The target is a eukaryotic ADP-ribosylation factor.

Target sequence: MGVAVSKLAKRFLKKSALRILMVGLDASGKTTILHKLKLGEIVTTMPTIGFNVETVEYMDVNFNVWDIGGQDKIRPLWRHYIQNTQGLIFVVDSTDRERIGEARSELHQILSEKELGDAALLVFANKQDLPNAMHVTEVADKLALHSIGQRRWYIQGTSATSGQGLYQGLDWLHNNIPGKAV

Starting minibinder: NGLTEEDIEEIQEVKEIYKQLMEEFKEIFEELMESGEGDVEKMFNLLEQIANINHMLYKFMIEKGASSEQRIKIYEEFEELLEELKEELANQ

Modelled complex:
């Protein structure tokens, strides 16, 4: 009765992948970014149990990107995953001046977690396609990114709806994750 | 052009593996929620394997030239399994 391992699944199950945590306030565009990075016109996403996890292939490296929801039952488990995270993507709505201070607080709270280690930080200043968007430099200032010490970080202006900037950001992340992609 | 009988057969084998991974996840998750003990690292690895299968299924069907209708139908089959699992865990 054992289940035979498909040649198709075997190829992919043995491939190493980078663990990337994607966070940001609700409505910042995380899900749209995840969909766009998956490539193509696939409208169906594969829902997860309190997490959205997608595999994104870029330059022959697989990124397992986790868009973590705030589900109460699963929240205590986040610390276990954070300690194995190699990169952090923080998504912020560049038009949301009302909540940018909250976004800064959330970002720095995550960065203070010892379990995160030296994971690289990529900030997507999203919704740059909108006319009232803060310039990327203003977003960096309001998120206090220049106060970050030893951690590698980068900020990239993006438009998730068009895909602009997404792969430039992934390129930086690919080249800056500590210990290199496996 | 399109999915052959052999391709469909292989996708069904992948679906069985998908079910097995989900069952293993469910067992660990329920043990963790019930007793506070469980293999959390394995639990997250199972979710990553599930995501990798979703990605590879997409690539496989695109490489084979599957129609949008074929792809959506197959995605719905796999999505249905995830929704059943989510319902089972919500009832715990």
């Amino acid at each position: 009765m054992g289940v035979a391992v498909s040649k198709l699944a075997k190829r992919f199950l043995k491939k190493s992948a980078l663990r990337i945590l994607m966070v940001g306030l609700d409505a910042s565009g995380k899900t749209t970014i995840l969909h766009k990075l998956k490539l193509g016109e696939i409208v169906t996403t594969m829902p997860t149990i309190g997490f959205n996890v997608e595999t994104v292939e870029y330059m022959d490296v697989n990124f397992n990107v986790w868009d973590i929801g705030g589900q109460d039952k699963i929240r205590p488990l986040w610390r276990h995953y954070i300690q194995n995270t190699q990169g952090l993507i923080f998504v912020v709505d560049s038009t949301d001046r009302e909540r940018i201070g909250e976004a800064r607080s959330e970002l720095h709270q995550i960065l203070s977690e010892k379990e995160l280690g030296d994971a690289a930080l990529l900030v997507f200043a999203n919704k740059q396609d909108l006319p009232n968007a803060m310039h990327v430099t203003e977003v960096a200032d309001k998120l206090a990114l220049h106060s970050i010490g030893q951690r590698r970080w980068y900020i990239q202006g993006t438009s998730a709806t068009s895909g602009q900037g997404l792969y430039q950001g992934l390129d930086w992340l690919h080249n800056n994750i500590p210990g290199k992609a496996v | 052009n399109g999915l052959t009988e052999e391709d469909i057969e292989e996708i069904q084998e992948v679906k069985e593996i998908y079910k097995q991974l989900m069952e293993e996840f469910k067992e660990i998750f329920e043990e963790l929620m019930e007793s506070g003990e469980g293999d959390v690292e394995k639990m997250f690895n199972l979710l990553e394997q599930i995501a990798n299968i979703n990605h590879m299924l997409y690539k496989f069907m695109i490489e084979k030239g599957a129609s949008s209708e074929q792809r959506i139908k197959i995605y719905e089959e796999f999505e249905e399994l995830l929704e059943e699992l989510k319902e089972e865990l919500a009832n715990q």

All structures and binding outcomes here are computational predictions, not measurements.

## Variant 1: E41H

Glu41, on the binder's second helix, forms a salt bridge with target Arg19 and a hydrogen bond with target Asn84. The mutation is predicted to boost binding. His41 rests against target His80, and binder Leu47 gains contact with target Met46. A ring may suit this spot better than a carboxylate. This variant becomes the incumbent, the design on which further mutations are made.

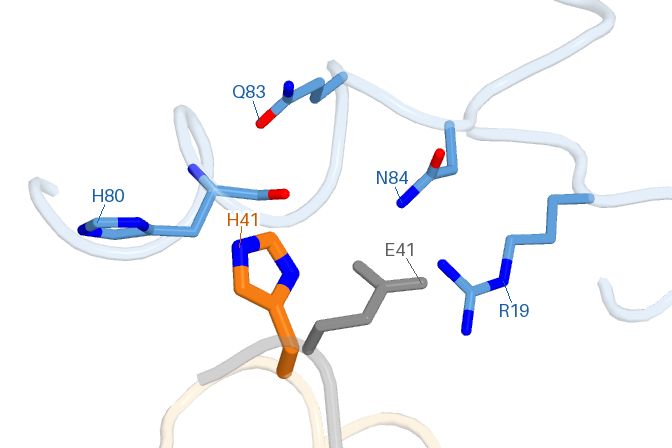
E41H near target Arg19, His80 and Asn84, with the old side chain gray, the new one orange and target residues blue. The close-ups each come from a single predicted structure, whose polar contacts are dashed; the discussion ignores those that don't recur across predictions.

## Variant 2: L82V

Leu82, on the binder's third helix, lies against target Met46. Valine is disfavored by the calculation. It only grazes target Thr45, probably being too short to reach the methionine. Leu82 stays.

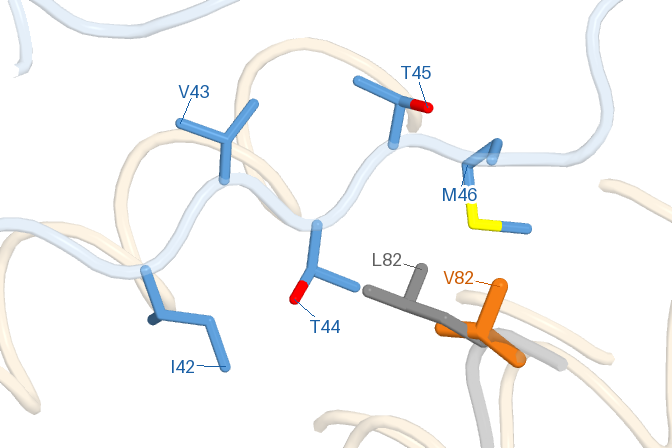
L82V beside target Thr45 and Met46.

## Variant 3: H55F and Y58K

On helix 2, binder His55 touches target Leu39 and Thr55 and hydrogen-bonds to Glu57, while binder Tyr58 meets target Leu39 and Gly40. The modelled interface deteriorates, and both mutations are dropped. Phe55 keeps the same neighbors but cannot form the hydrogen bond, and Lys58 meets target Leu39 and Glu41. The lost bond may matter, but the two effects cannot be separated.

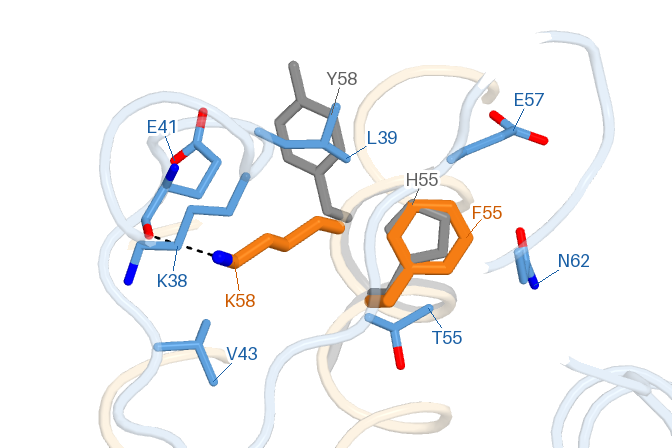
H55F and Y58K with target Leu39, Glu41, Thr55 and Glu57.

## Variant 4: E48D

Binder Glu48, on helix 2, pairs with target Arg19, touches Asn64 and hydrogen-bonds to Trp66. Shortening it is expected to hurt. Asp48 retains those partners, but binder Phe44 loses target Phe51 and binder Ala51 loses target Thr44. Perhaps the shorter acid keeps its salt bridge at the expense of nearby packing. The incumbent stands.

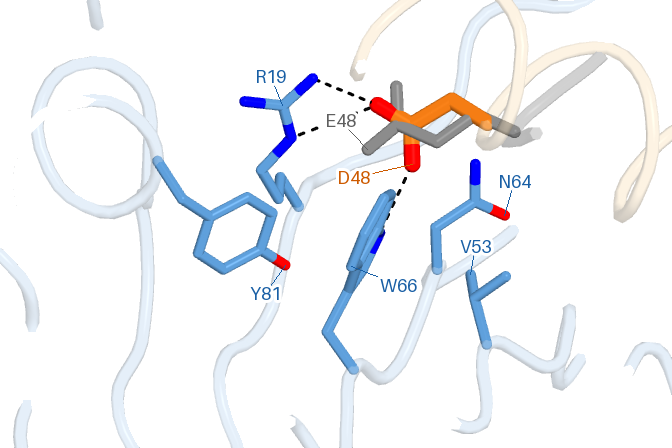
E48D among target Arg19, Asn64 and Trp66.

## Variant 5: E10R

Glu10, on the binder's first helix, leans on target Leu8. Arginine is computed to be strongly unfavorable and is discarded. It still touches Leu8, though binder Ala51 and Lys86 lose contacts elsewhere. Repulsion from nearby target Arg11 is possible, but the contacts do not explain so large an effect.

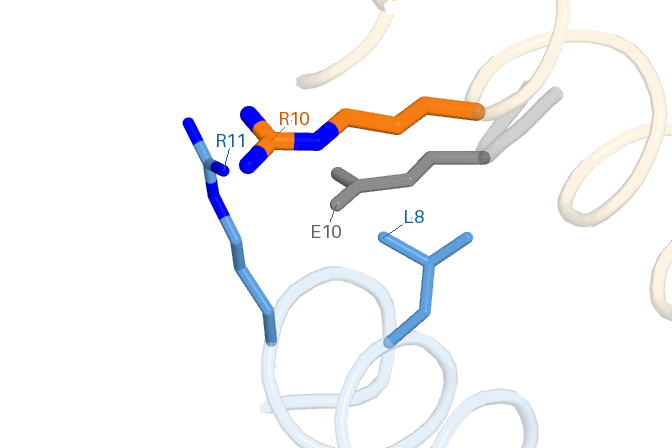
E10R with target Leu8 and Arg11.

## Variant 6: E48N

This mutation removes the charge that binder Glu48 presents to target Arg19, next to Asn64 and Trp66. Predicted binding is essentially unchanged, so Glu48 remains. Asn48 gives up the salt bridge but still touches Asn64 and hydrogen-bonds to Trp66. The bridge appears dispensable, possibly offset by new hydrogen bonds from binder Asn52 and His55.

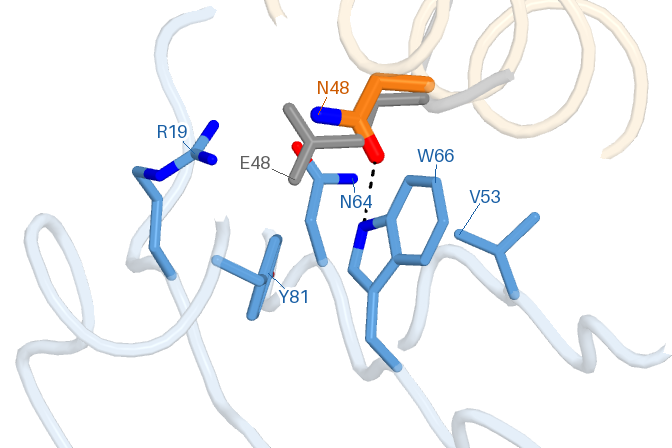
E48N among target Arg19, Asn64 and Trp66.

## Variant 7: L47F and M56E

On helix 2, binder Leu47 contacts target Met46 and Trp66, and binder Met56 contacts target Arg11 and Phe12. The calculation favors the pair, and both enter the incumbent. Phe47 keeps leucine's partners and adds target Thr44, Thr45, Phe51 and Val53. Glu56 forms salt bridges with target Arg11 and Lys15, although it lies near target Glu57. Fuller hydrophobic packing, charge pairing or both could be responsible.

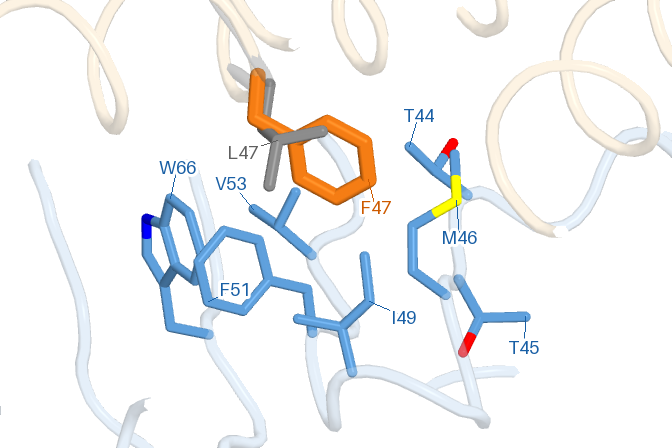
L47F with target Thr44, Met46, Phe51, Val53 and Trp66.

## Variant 8: F29Y and Y58A

Binder Phe29, on helix 1, touches target Ile49, and binder Tyr58 sits against target Leu39 and Gly40. Together the mutations are predicted to diminish binding, and the incumbent is retained. Tyr29 still meets Ile49, Ala58 touches target Glu41, and binder Phe44 loses target Phe51. This variant alone cannot show which mutation carries the cost.

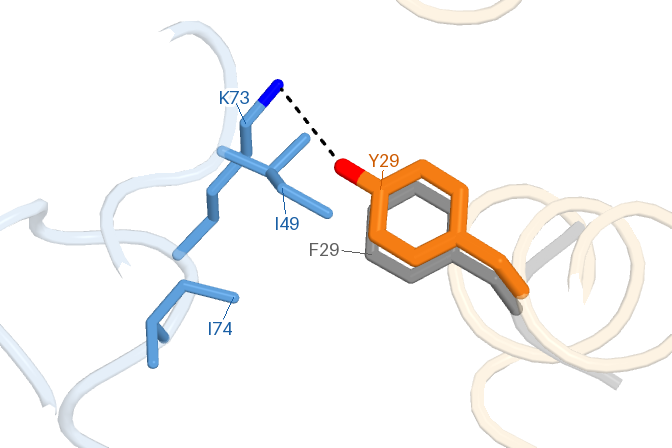
F29Y near target Ile49, Lys73 and Ile74.

## Variant 9: V14F

Binder Val14, on helix 1, nestles against target Leu8 and Phe12. With phenylalanine, the modelled interface deteriorates sharply. The ring keeps both partners and reaches target Ala9, so its contacts offer no clear explanation. It may be too bulky to let the target's helix settle. Val14 is kept.

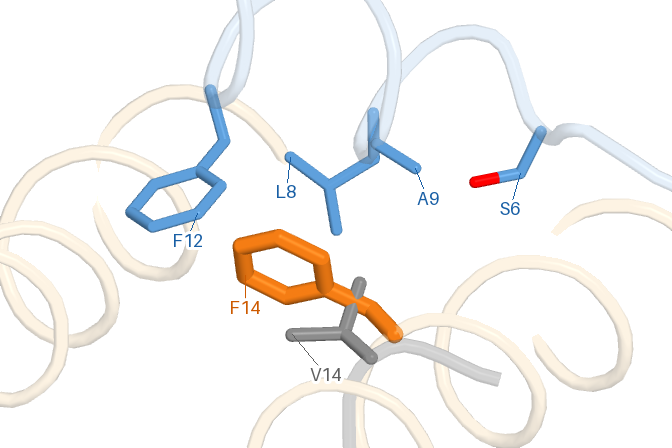
V14F against target Leu8, Ala9 and Phe12.

## Variant 10: K59E

Binder Lys59, on helix 2, forms a salt bridge with target Glu57 while lying near the target's positive Arg11 and Lys15. Reversing its charge is heavily disfavored by the calculation. Glu59 faces Glu57 and gains no salt bridge, so attraction has likely become repulsion. The lysine stays.

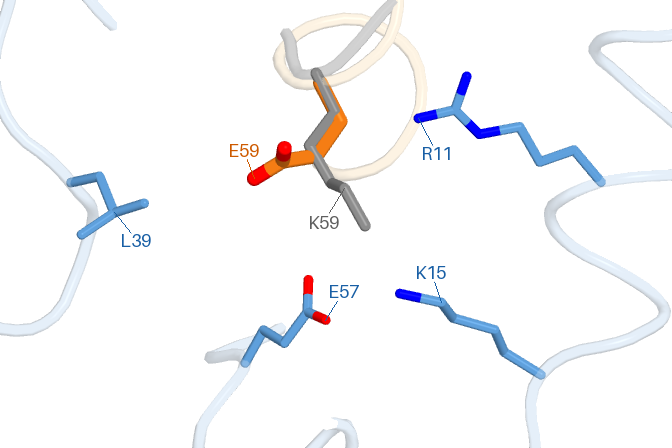
K59E with target Arg11, Lys15 and Glu57.

## Variant 11: E48D

Binder Glu48, still engaging target Arg19, Asn64 and Trp66, is now shortened with Phe47 and Glu56 present in the binder. The mutation is again computed to be unfavorable and is set aside. Asp48 holds the salt bridge, but binder Asn52 loses its backbone hydrogen bond with target Thr55, and Glu56 loses its bridge to target Arg11. Since the similarly sized asparagine is tolerated earlier, the problem may be a charge on a short side chain rather than length alone.

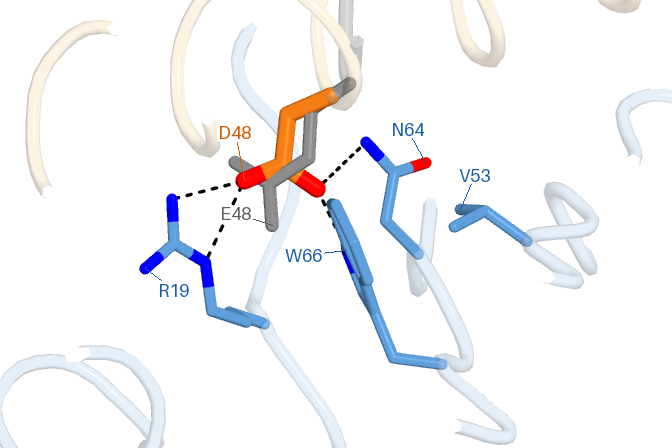
E48D with target Arg19, Val53, Asn64 and Trp66.

## Variant 12: E79Q

Binder Glu79, on helix 3, rests on target Ile42. The neutral amide is expected to hurt binding. Gln79 only brushes target Ile42 and Val43, which suggests looser packing, though the contacts leave the role of charge unclear. Glu79 remains.

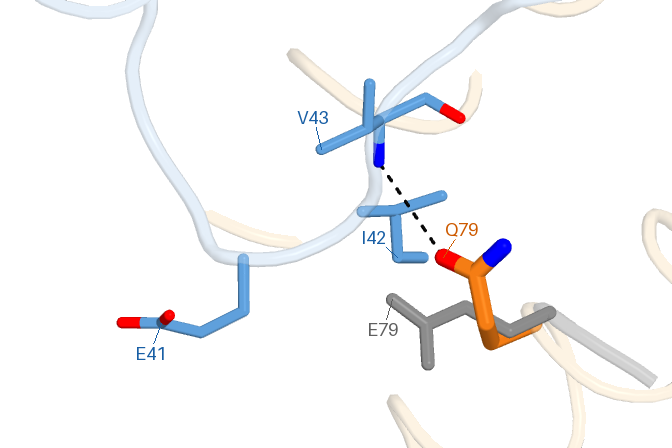
E79Q beside target Glu41, Ile42 and Val43.

## Variant 13: F47L

Binder Phe47 spans the target patch around Thr44, Met46, Phe51, Val53 and Trp66. Restoring leucine while keeping binder Glu56 is predicted to diminish binding. Leu47 fails to reach target Thr44, Thr45 and Val53. This isolates a contribution from Phe47, probably its broader coverage, and the ring is retained.

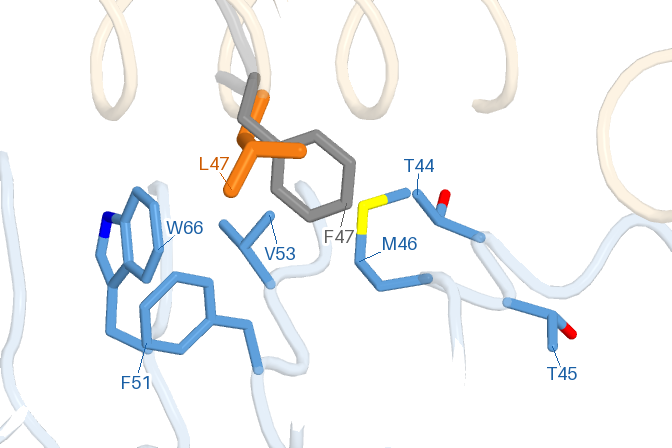
F47L with target Thr44, Met46, Phe51, Val53 and Trp66.

## Variant 14: V40K

Binder Val40, early in helix 2, touches target Leu77 and His80. The calculation disfavors lysine, so valine stays. Lys40 has the same neighbors, but binder His41 loses a hydrogen bond to His80. Placing a charge against leucine may also cost it favorable contact with water.

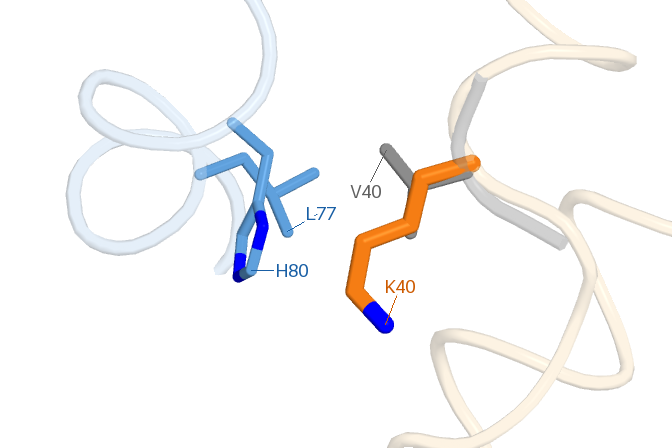
V40K next to target Leu77 and His80.

## Variant 15: Y58A

Binder Tyr58, which contacts target Leu39 and Gly40, is now mutated alone. The modelled interface improves, and Y58A joins the incumbent. Ala58 still touches Leu39, binder Lys59 now does too, and binder Phe25 regains target Ile49. Removing the ring may let the binder seat more closely. The result points to F29Y, alone or in combination, as the liability in variant 8.

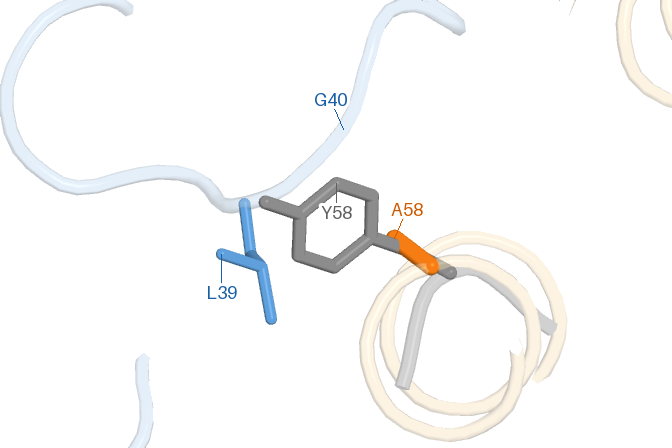
Y58A beside target Leu39 and Gly40.

## Variant 16: E10Y

Binder Glu10 now touches target Ser6 and Leu8 and hydrogen-bonds to the Leu8 backbone. Tyrosine is computed to be unfavorable and is not adopted. It contacts target Leu8 and Phe12 but lacks the backbone bond. Taken with E10R, this suggests that an acid suits the start of the target's helix, where backbone amides are typically exposed.

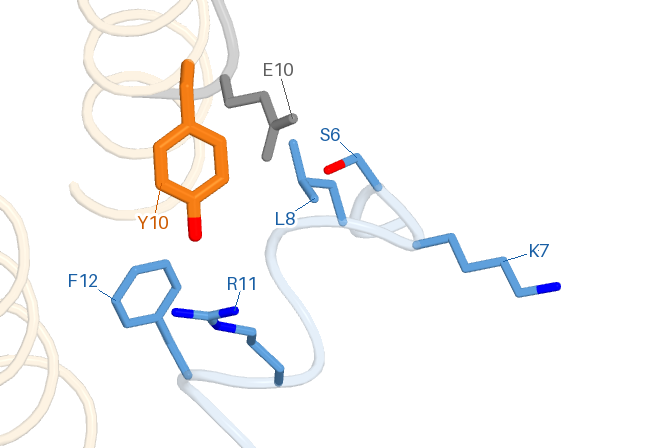
E10Y near target Ser6, Leu8 and Phe12.

## Variant 17: A51M

Binder Ala51, midway along helix 2, sits against Thr44, Val53 and Glu54 on the target's strands. Methionine is expected to hurt. It loses Glu54 and gains a backbone hydrogen bond with target Thr55, while binder Glu10 and Glu13 let go of target Ser6. Extra bulk at this close approach may shift the whole binder. Ala51 stays.

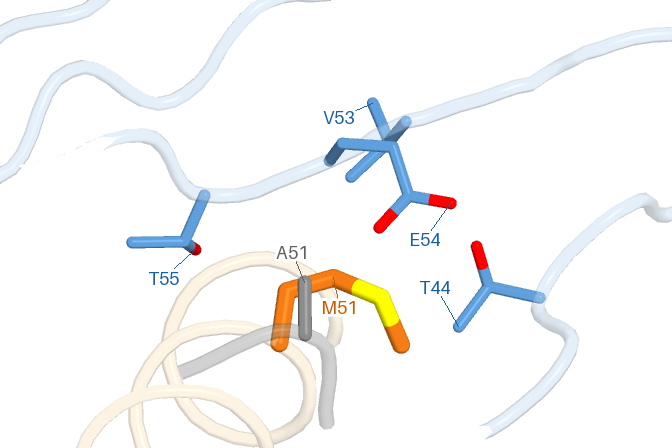
A51M with target Thr44, Val53, Glu54 and Thr55.

## What the predictions favor

The best design carries E41H, L47F, M56E and Y58A. It is predicted to bind far better than the start, with a confidently modelled interface.

Final sequence: NGLTEEDIEEIQEVKEIYKQLMEEFKEIFEELMESGEGDVHKMFNLFEQIANINHELAKFMIEKGASSEQRIKIYEEFEELLEELKEELANQ

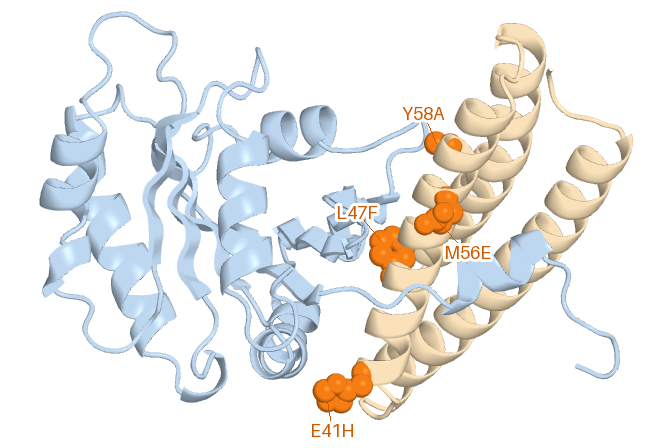
The final complex, with the target pale blue, the binder pale orange and side chains that differ from the start as orange spheres.

Binder helix 2 carries most of the modelled interface. Its Phe44 and Phe47 cover the target's hydrophobic surface around Phe51 and Trp66, and the predictions favor the aromatic ring over leucine at 47. They also favor binder Val40 and His41 near target His80, and leucine over valine at binder position 82. Small side chains are preferred at binder positions 14, 51 and 58.

Among polar binder residues, the calculation favors Lys59 opposite target Glu57 and glutamate at 10 and 79, and it accepts glutamate or asparagine at 48. Binder His55 and Glu56 have plausible partners in target Glu57 and Arg11, though neither is tested alone.

The predictions argue against bulk at binder positions 14 and 51, lysine at 40, aspartate at 48 and charge reversal at 10 or 59.